Minibinder variants against a Bacillales IrrE N-terminal-like domain-containing protein

The binder covers a patch of beta strands and neighboring loops on an IrrE N-terminal-like domain-containing protein from Bacillales, a surface that mixes hydrophobic, polar and charged side chains. All structures and binding effects here are computed rather than measured, and they may be mistaken.

Target sequence: MKIALIAQKIIQTHGTNDPLRIAEEKNIKVLFEDLGENIWGYYTCLYRTPSVHVNNRLNDFEARFSIAHELSHHILHQGINTPFLKKNTLFSIDKIEREANELALYILIGNNKPEYGETKECFLFRCGIPEEFHVFYY

The first parent, a helical minibinder of 93 residues: MLEELKEILELLDEGGDNPQKVATALHLVGDIAKELIESLEEERKEVVREYFEVYAAVGGDTDTPEYKKILRKFQRFARKARRKVRKWIRENQ

A model of the two together, with the target as the first chain:
Amino acid sequence: MKIALIAQKIIQTHGTNDPLRIAEEKNIKVLFEDLGENIWGYYTCLYRTPSVHVNNRLNDFEARFSIAHELSHHILHQGINTPFLKKNTLFSIDKIEREANELALYILIGNNKPEYGETKECFLFRCGIPEEFHVFYY
Amino acid sequence: MLEELKEILELLDEGGDNPQKVATALHLVGDIAKELIESLEEERKEVVREYFEVYAAVGGDTDTPEYKKILRKFQRFARKARRKVRKWIRENQ
Repeated sequence: MKIALIAQKIIQTHGTNDPLRIAEEKNIKVLFEDLGENIWGYYTCLYRTPSVHVNNRLNDFEARFSIAHELSHHILHQGINTPFLKKNTLFSIDKIEREANELALYILIGNNKPEYGETKECFLFRCGIPEEFHVFYY
Repeated sequence: MLEELKEILELLDEGGDNPQKVATALHLVGDIAKELIESLEEERKEVVREYFEVYAAVGGDTDTPEYKKILRKFQRFARKARRKVRKWIRENQ
């Protein structure tokens, strides 16, 4: 199943593209704490309690993306608890992290669609996606 | 309160040797029994932050001496936290 279709189902189910609200509806705890300079977040599930940890140093968009990324592990990759390294946002990453970034981006795009003649970059900017995250629009 | 503290101890034990799960358990302990663990709160925040900084610095390579050193420090603190919760439970039976 394509990642874009999975995102579409998620948004339809929850009526929002806000990853914090989606996590709340799924009874996923979202915990903010200082994780240093180089970790954006991580996901754990401890005795039926899924938790997303988000670095409190992140700006608003980065925090939303981090929540969406870890939420994607809950949805796609149950049992994965590898921390989201800041450096891994730029270069070759394994399939599991690539899928999490792709799903996170499509969740944040929400129901928006490109308009006739609109470039990929213009579309993503219109969706509120900063340039550095456009690489995840696979 | 006593039943909540027993649940917290179970969460700490469930984390076992997995540092991310133990970090979650330590965070949840802080939220649930803040008054009990408040004396350790600054140490908890520092140990957790240090763990993740070293983890990132070694690129997730758990076979490095740097990682093994910080893992031992983390586990020492986790055991300290478990002993304090157990002591409080005994004193408030």

Each round makes replacements in the parent, the best binder so far, and is judged against it.

True or false: Ala56Leu would cost the binder some of its binding to the target.

Prediction: True, much binding is lost. Ala56, in the binder's third helix, rests against the target's loop residues Asn38 and Ile39. The leucine variant cannot be placed reliably, suggesting too little room for a larger side chain.

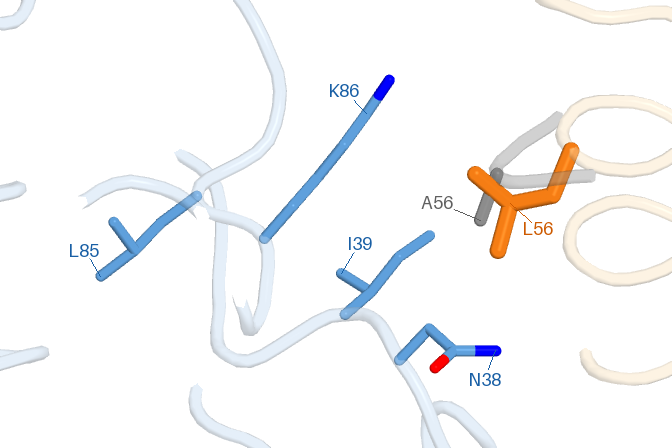
Ala56Leu near target Asn38 and Ile39, with the old side chain gray, the new one orange and target residues blue. The close-ups each come from a single predicted structure, whose polar contacts are dashed; the text follows the consensus of the predictions, so the two can differ.

What happens to binding of the target when the binder carries Arg49Tyr?

Prediction: Binding probably deteriorates. Arg49, in the third helix, lies against target Asp34 and near the like-charged target Arg57. Tyrosine removes that possible repulsion, yet no dependable complex emerges. Arginine's attraction to the aspartate may count for more.

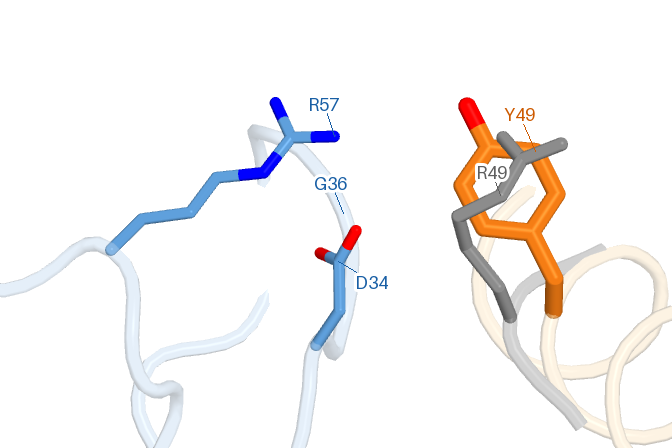
Arg49Tyr beside target Asp34, Gly36 and Arg57.

If Tyr55Val were made, would you call the result a stronger or weaker binder?

Prediction: Much weaker. Tyr55 extends from the third helix onto target Pro83 and Leu85, and with valine the binder's position becomes uncertain. A short, branched side chain probably cannot cover this hydrophobic loop as a ring does.

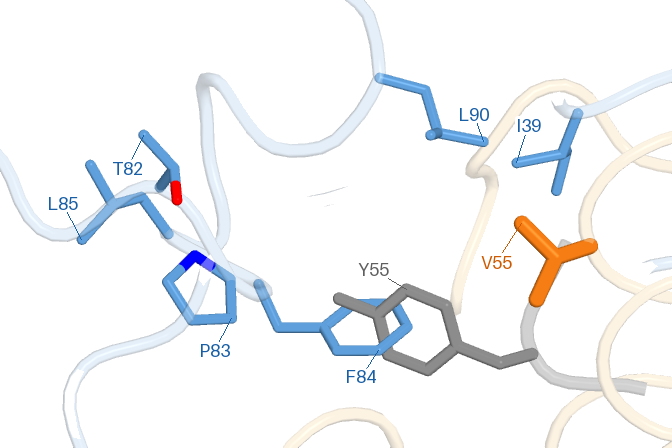
Tyr55Val with target Ile39, Pro83, Phe84 and Leu85.

True or false: Leu11Phe would weaken the binder's hold on the target.

Prediction: False; it gains binding. Leu11, in the first helix, touches target Leu46, whereas phenylalanine also reaches target Tyr47. The wider coverage plausibly explains the gain, and this variant becomes the parent.

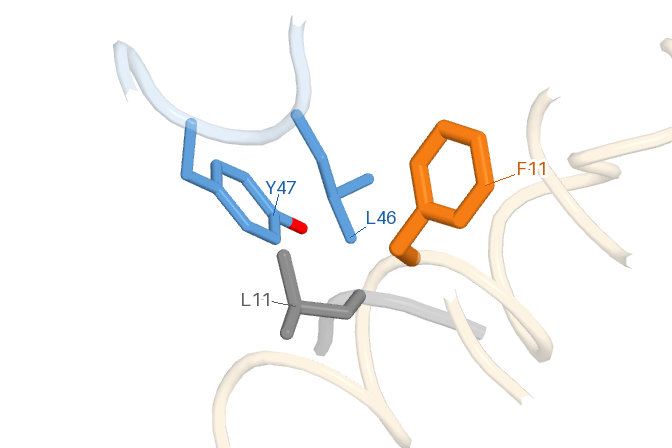
Leu11Phe near target Leu46 and Tyr47, with the old binder laid onto the new pose.

What happens to binding when the binder carries Asp31Thr and Phe52Asn?

Prediction: Binding probably deteriorates sharply. Asp31, in the second helix, only grazes target Leu31, while Phe52, in the third, nestles among target Leu35, Ile39, Tyr42 and Pro83. The variant finds no convincing fit. A polar amide in that hydrophobic pocket is the likelier cause, though neither replacement is tested alone.

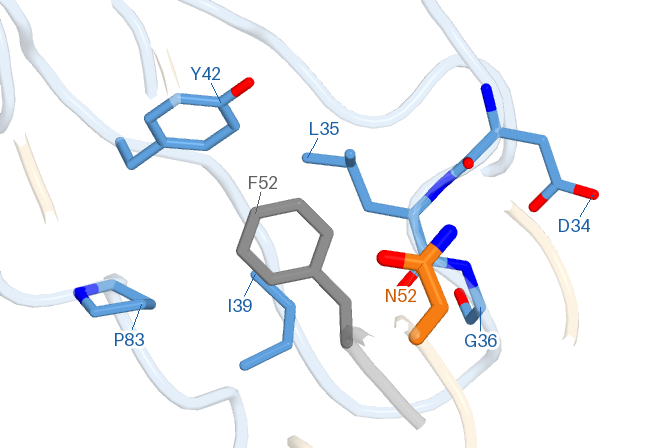
Phe52Asn laid onto the earlier pose, among target Leu35, Ile39, Tyr42 and Pro83.

If Gln20Thr and Arg49Val were made, would the binder be stronger or weaker?

Prediction: Weaker. Gln20, in the second helix, contacts target Tyr42 and Pro83 and hydrogen-bonds to the backbone of target Asn81. The shorter threonine keeps only the tyrosine contact. Binder Val49 still meets target Asp34, but without a charge. Binder Asn18 also loses its hydrogen bond to target Asn81, and binder Ala56 leaves target Ile39. Either replacement could be responsible.

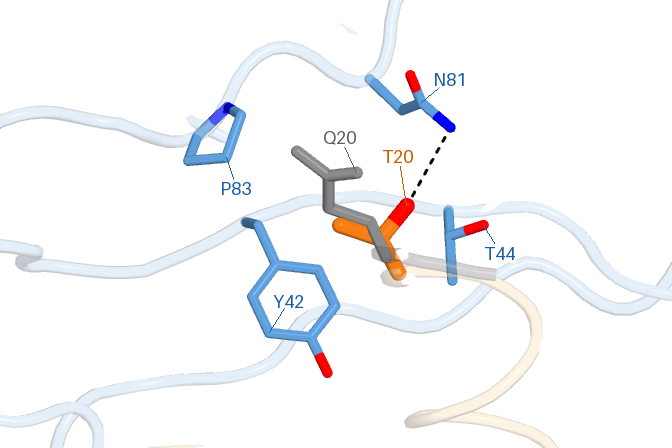
Gln20Thr beside target Tyr42, Asn81 and Pro83.

True or false: Lys21Val with Thr24Lys would cost the binder some binding.

Prediction: True, and the loss is large. In the second helix, Lys21 leans on target Thr44, and Thr24 hydrogen-bonds to target Thr44 and His53. With both replaced, no trustworthy arrangement appears. A long, charged lysine may fit poorly where a small hydroxyl meets the strands, but the two effects cannot be separated.

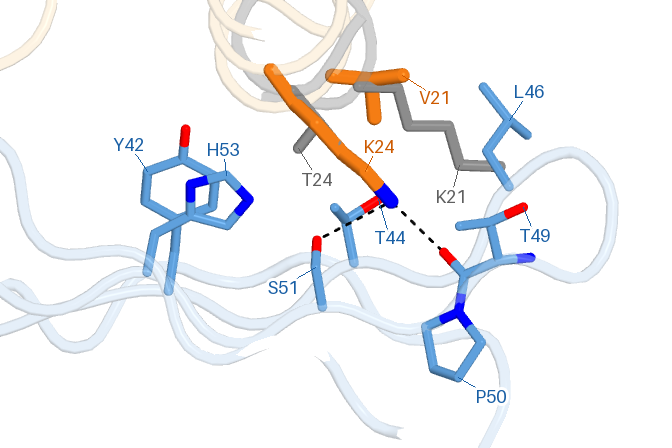
Thr24Lys and Lys21Val facing target Thr44, Leu46 and His53.

How does binding respond when the binder carries Phe11Met?

Prediction: Binding probably stays level. Methionine reaches target Leu46 and Tyr47 as phenylalanine does, and binder Glu14 gains a hydrogen bond to that tyrosine's backbone. An aromatic ring seems unnecessary here. The parent keeps Phe11.

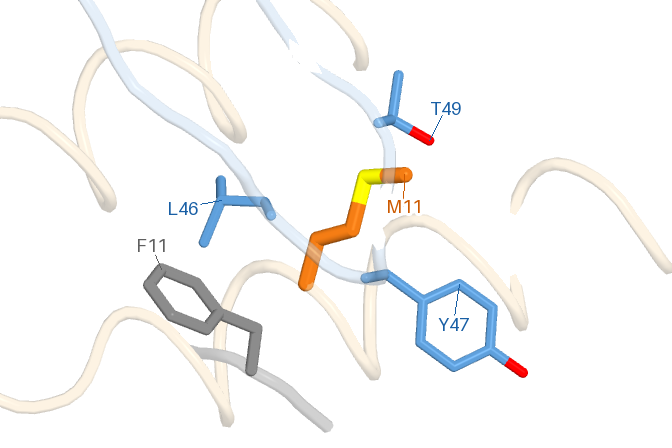
Phe11Met beside target Leu46, Tyr47 and Thr49.

If Val48Tyr were made, would you expect a stronger or weaker binder?

Prediction: Weaker. Val48, in the third helix, brushes target Glu33 and Leu35, while tyrosine makes no lasting contact. Binder Asn18, Thr24 and Arg49 also lose contacts with target Asn81, His53 and Asp34, respectively, so the added bulk may disturb the binder's seating.

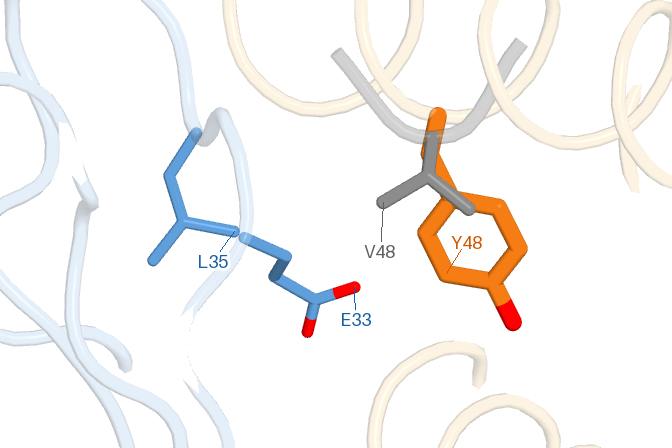
Val48Tyr near target Glu33 and Leu35.

True or false: Ala23Lys with Asp31Met would reduce binding to the target.

Prediction: True, binding falls steeply. In the parent's second helix, Ala23 lightly touches target Tyr42 and Asp31 skims target Leu31. The variant has no reliable placement. Those faint contacts do not explain the loss, although either longer side chain might crowd the interface.

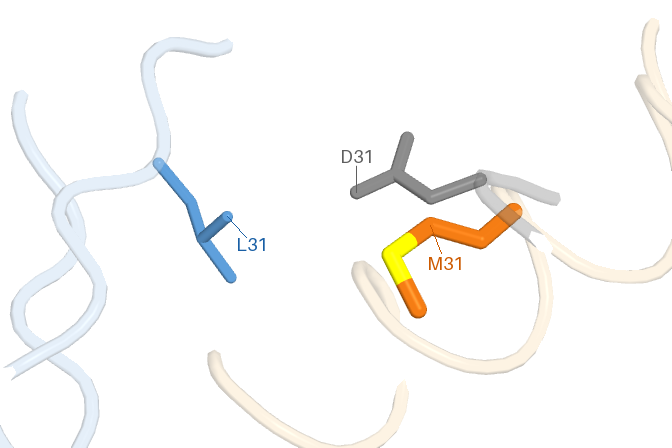
Asp31Met laid onto the earlier pose, beside target Leu31.

What happens to binding of the target when the binder carries Ala23Asn?

Prediction: Binding probably improves greatly. Where alanine hardly reaches target Tyr42, asparagine hydrogen-bonds to both Tyr42 and Glu33 on the target. Its compact amide, able to donate and accept hydrogen bonds, appears well matched to these polar groups. Binder Asp31 gains a salt bridge with target Lys29, and the backbone of binder Glu7 bonds to target Tyr47, although binder Asn18, Lys21 and Thr24 give up some contacts. This variant becomes the parent.

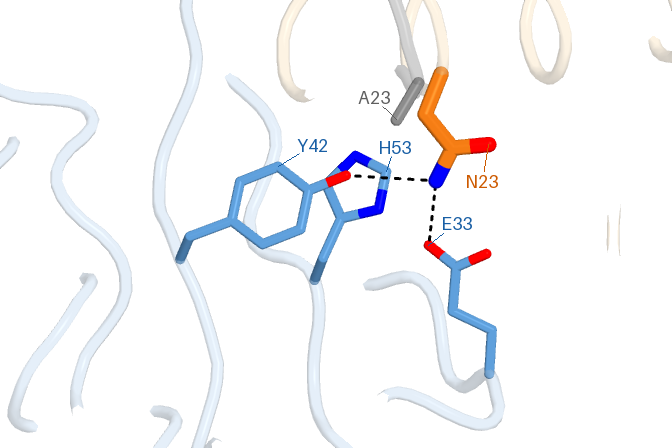
Ala23Asn with target Glu33, Tyr42 and His53.

If Phe11Glu and Phe52Met were made, would you call the result stronger or weaker?

Prediction: Stronger. Binder Glu11 stays against target Leu46 and adds a hydrogen bond to the backbone of target Tyr47. Flexible, hydrophobic Met52 on the binder meets the same pocket residues as phenylalanine. Binder Glu4, Leu12 and Gln20 settle against target Tyr47, Leu46 and Asn81, respectively, while binder Glu7 loses its backbone bond and binder His27 its packing against target Glu33. Neither replacement can take sole credit, and both pass into the new parent.

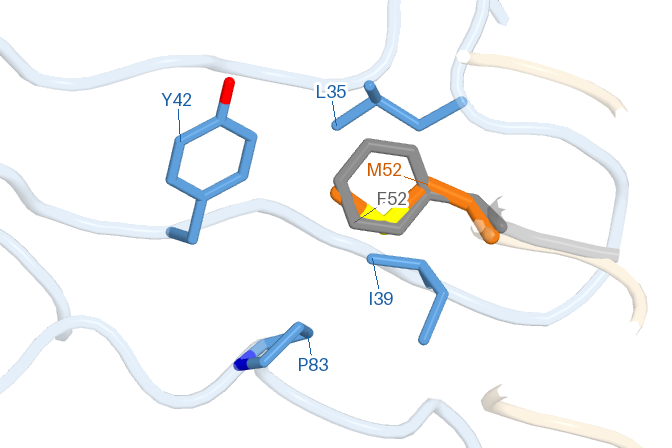
Phe52Met among target Leu35, Ile39, Tyr42 and Pro83.

True or false: Glu11Leu would cost the binder some of its binding.

Prediction: True, a great deal is lost. Leucine touches target Leu46 and Tyr47, but its side chain cannot hydrogen-bond to the backbone. Binder Glu4 and Ile8 come away from target Tyr47, and binder Leu12 from target Leu46. In this parent, glutamate's bond seems to hold the first helix in place.

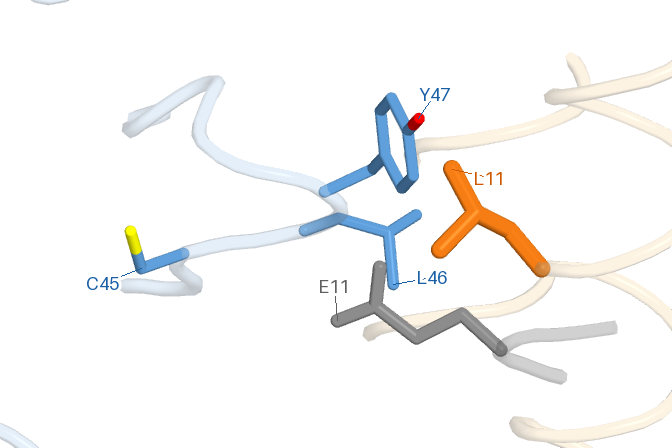
Glu11Leu beside target Cys45, Leu46 and Tyr47.

What becomes of binding when the binder carries Glu41Phe?

Prediction: Binding probably deteriorates severely. Neither side chain at this third-helix position touches the target consistently. Binder Leu12 loses target Leu46, while binder Asn18 regains its hydrogen bond to target Asn81. These small shifts do not explain so large a drop.

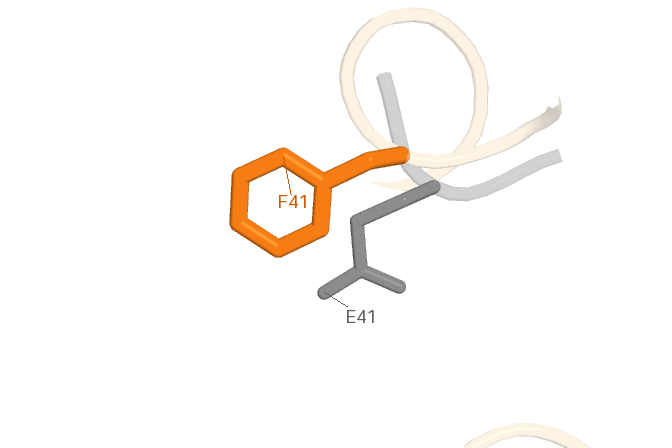
Glu41Phe, with no target residue close enough to be drawn.

If Glu53Thr were made, would the binder be stronger or weaker?

Prediction: Neither; comparable to before. Glu53, in the third helix, rests on target Gly36, which threonine scarcely reaches. This loop contact apparently contributes little, and the parent stays as it is.

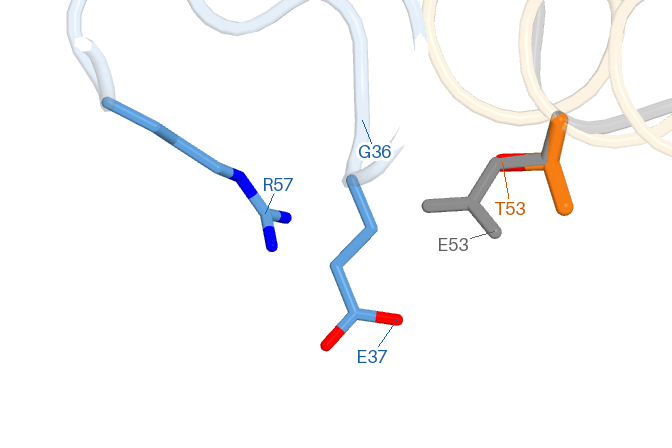
Glu53Thr near target Gly36, Glu37 and Arg57.

True or false: Gln20Leu with Lys21Val would loosen the binder's hold.

Prediction: True, binding is lost. Binder Leu20 still meets target Tyr42, Asn81 and Pro83 but lacks glutamine's hydrogen bond to the target backbone. Binder Val21 keeps lysine's contact with target Leu46, while binder Leu12 and Arg49 lose their packing. The missing hydrogen bond is a plausible cause, though valine may contribute.

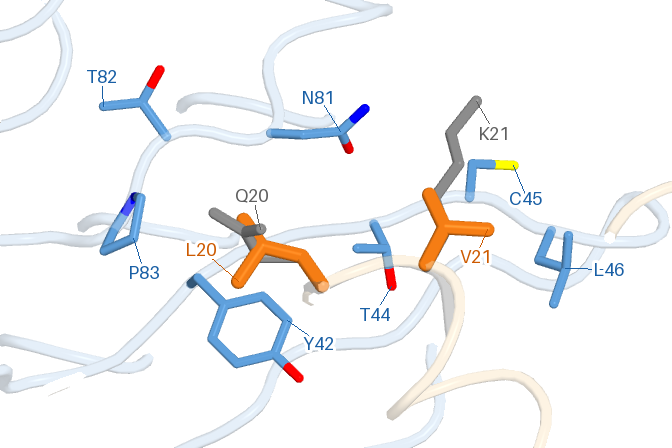
Gln20Leu and Lys21Val with target Tyr42, Leu46, Asn81 and Pro83.

What happens to binding when the binder carries Glu7Asp?

Prediction: Binding probably stays level. Both acidic side chains lie against target Tyr47 from the first helix, so the shorter reach seems sufficient. The parent retains Glu7.

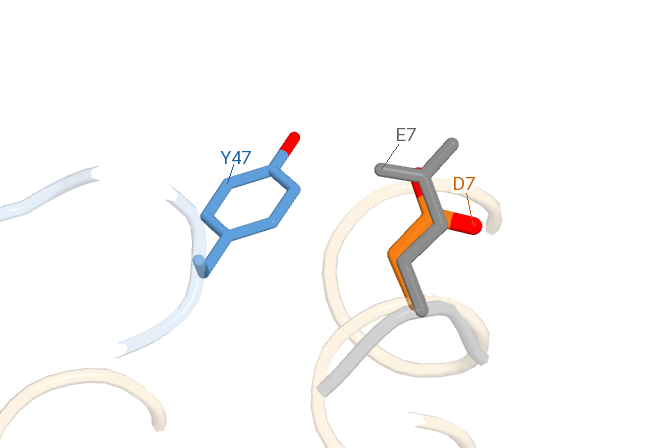
Glu7Asp beside target Tyr47.

If Lys21Val and Thr24Ile were made, would you expect a stronger or weaker binder?

Prediction: Much weaker. Binder Ile24 presses against target Thr44, Leu46, Ser51 and His53 but forfeits threonine's hydrogen bonds, and binder Val21 makes only glancing contact. Binder Glu11 loses its bond to the target backbone, and binder Glu4 and Leu12 lose their contacts. Hydrophobic bulk seems a poor substitute for the hydroxyl, although Lys21Val accompanies both replacements of Thr24 and may share the blame.

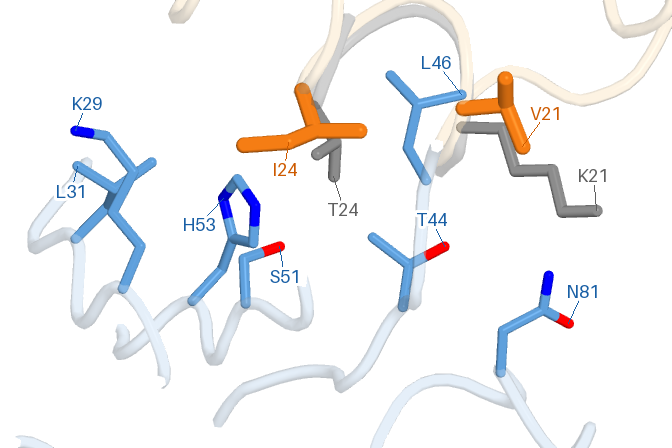
Thr24Ile and Lys21Val facing target Thr44, Leu46, Ser51 and His53.

True or false: Met52Trp would cost the binder some binding to the target.

Prediction: True, by a wide margin. Tryptophan touches target Leu35, Ile39, Tyr42 and Pro83 just as methionine does, but binder Gln20 parts from target Pro83 and binder Leu12 from target Leu46. The double ring may be too large to let the binder sit closely.

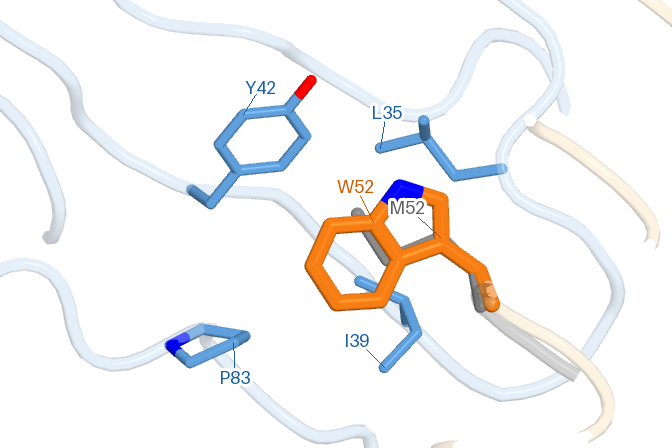
Met52Trp among target Leu35, Ile39, Tyr42 and Pro83.

The best design overall differs from the start by Leu11Glu, Ala23Asn and Phe52Met. Its interface is modelled with confidence, and it is predicted to bind far better than the starting design.

Final sequence: MLEELKEILEELDEGGDNPQKVNTALHLVGDIAKELIESLEEERKEVVREYMEVYAAVGGDTDTPEYKKILRKFQRFARKARRKVRKWIRENQ

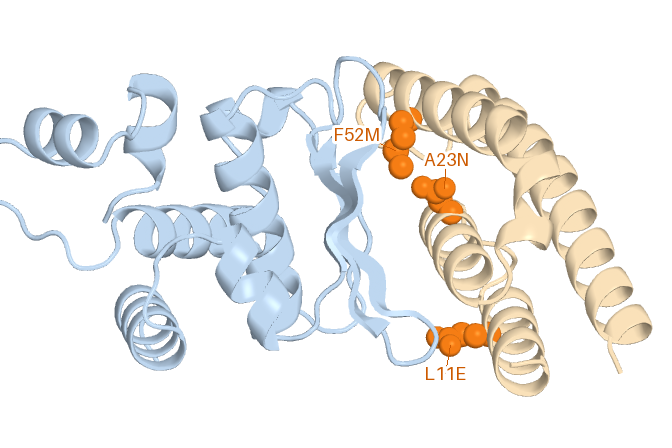
The whole final complex, with the target pale blue, the binder pale orange and side chains that differ from the start as orange spheres.

Against this target, the predictions favor well-placed hydrogen bonds from the binder's first two helices. Binder Glu11 and Gln20 reach the target backbone at Tyr47 and Asn81, respectively. Compact polar side chains suit the strands, with binder Asn23 bonding to target Glu33 and Tyr42, and binder Thr24 to target Thr44 and His53. The evidence for binder positions 20 and 24 comes only from paired replacements.

On the third helix, the predictions favor side chains sized to the target's loops: methionine or phenylalanine in the pocket at binder position 52, tyrosine at 55, a small alanine at 56, and arginine at 49 beside target Asp34. They disfavor extra bulk at 48 and 56, tryptophan at 52, valine at 55, leucine at 11 and, for unclear reasons, phenylalanine at 41. Modest replacements at binder positions 7 and 53 are expected to make little difference.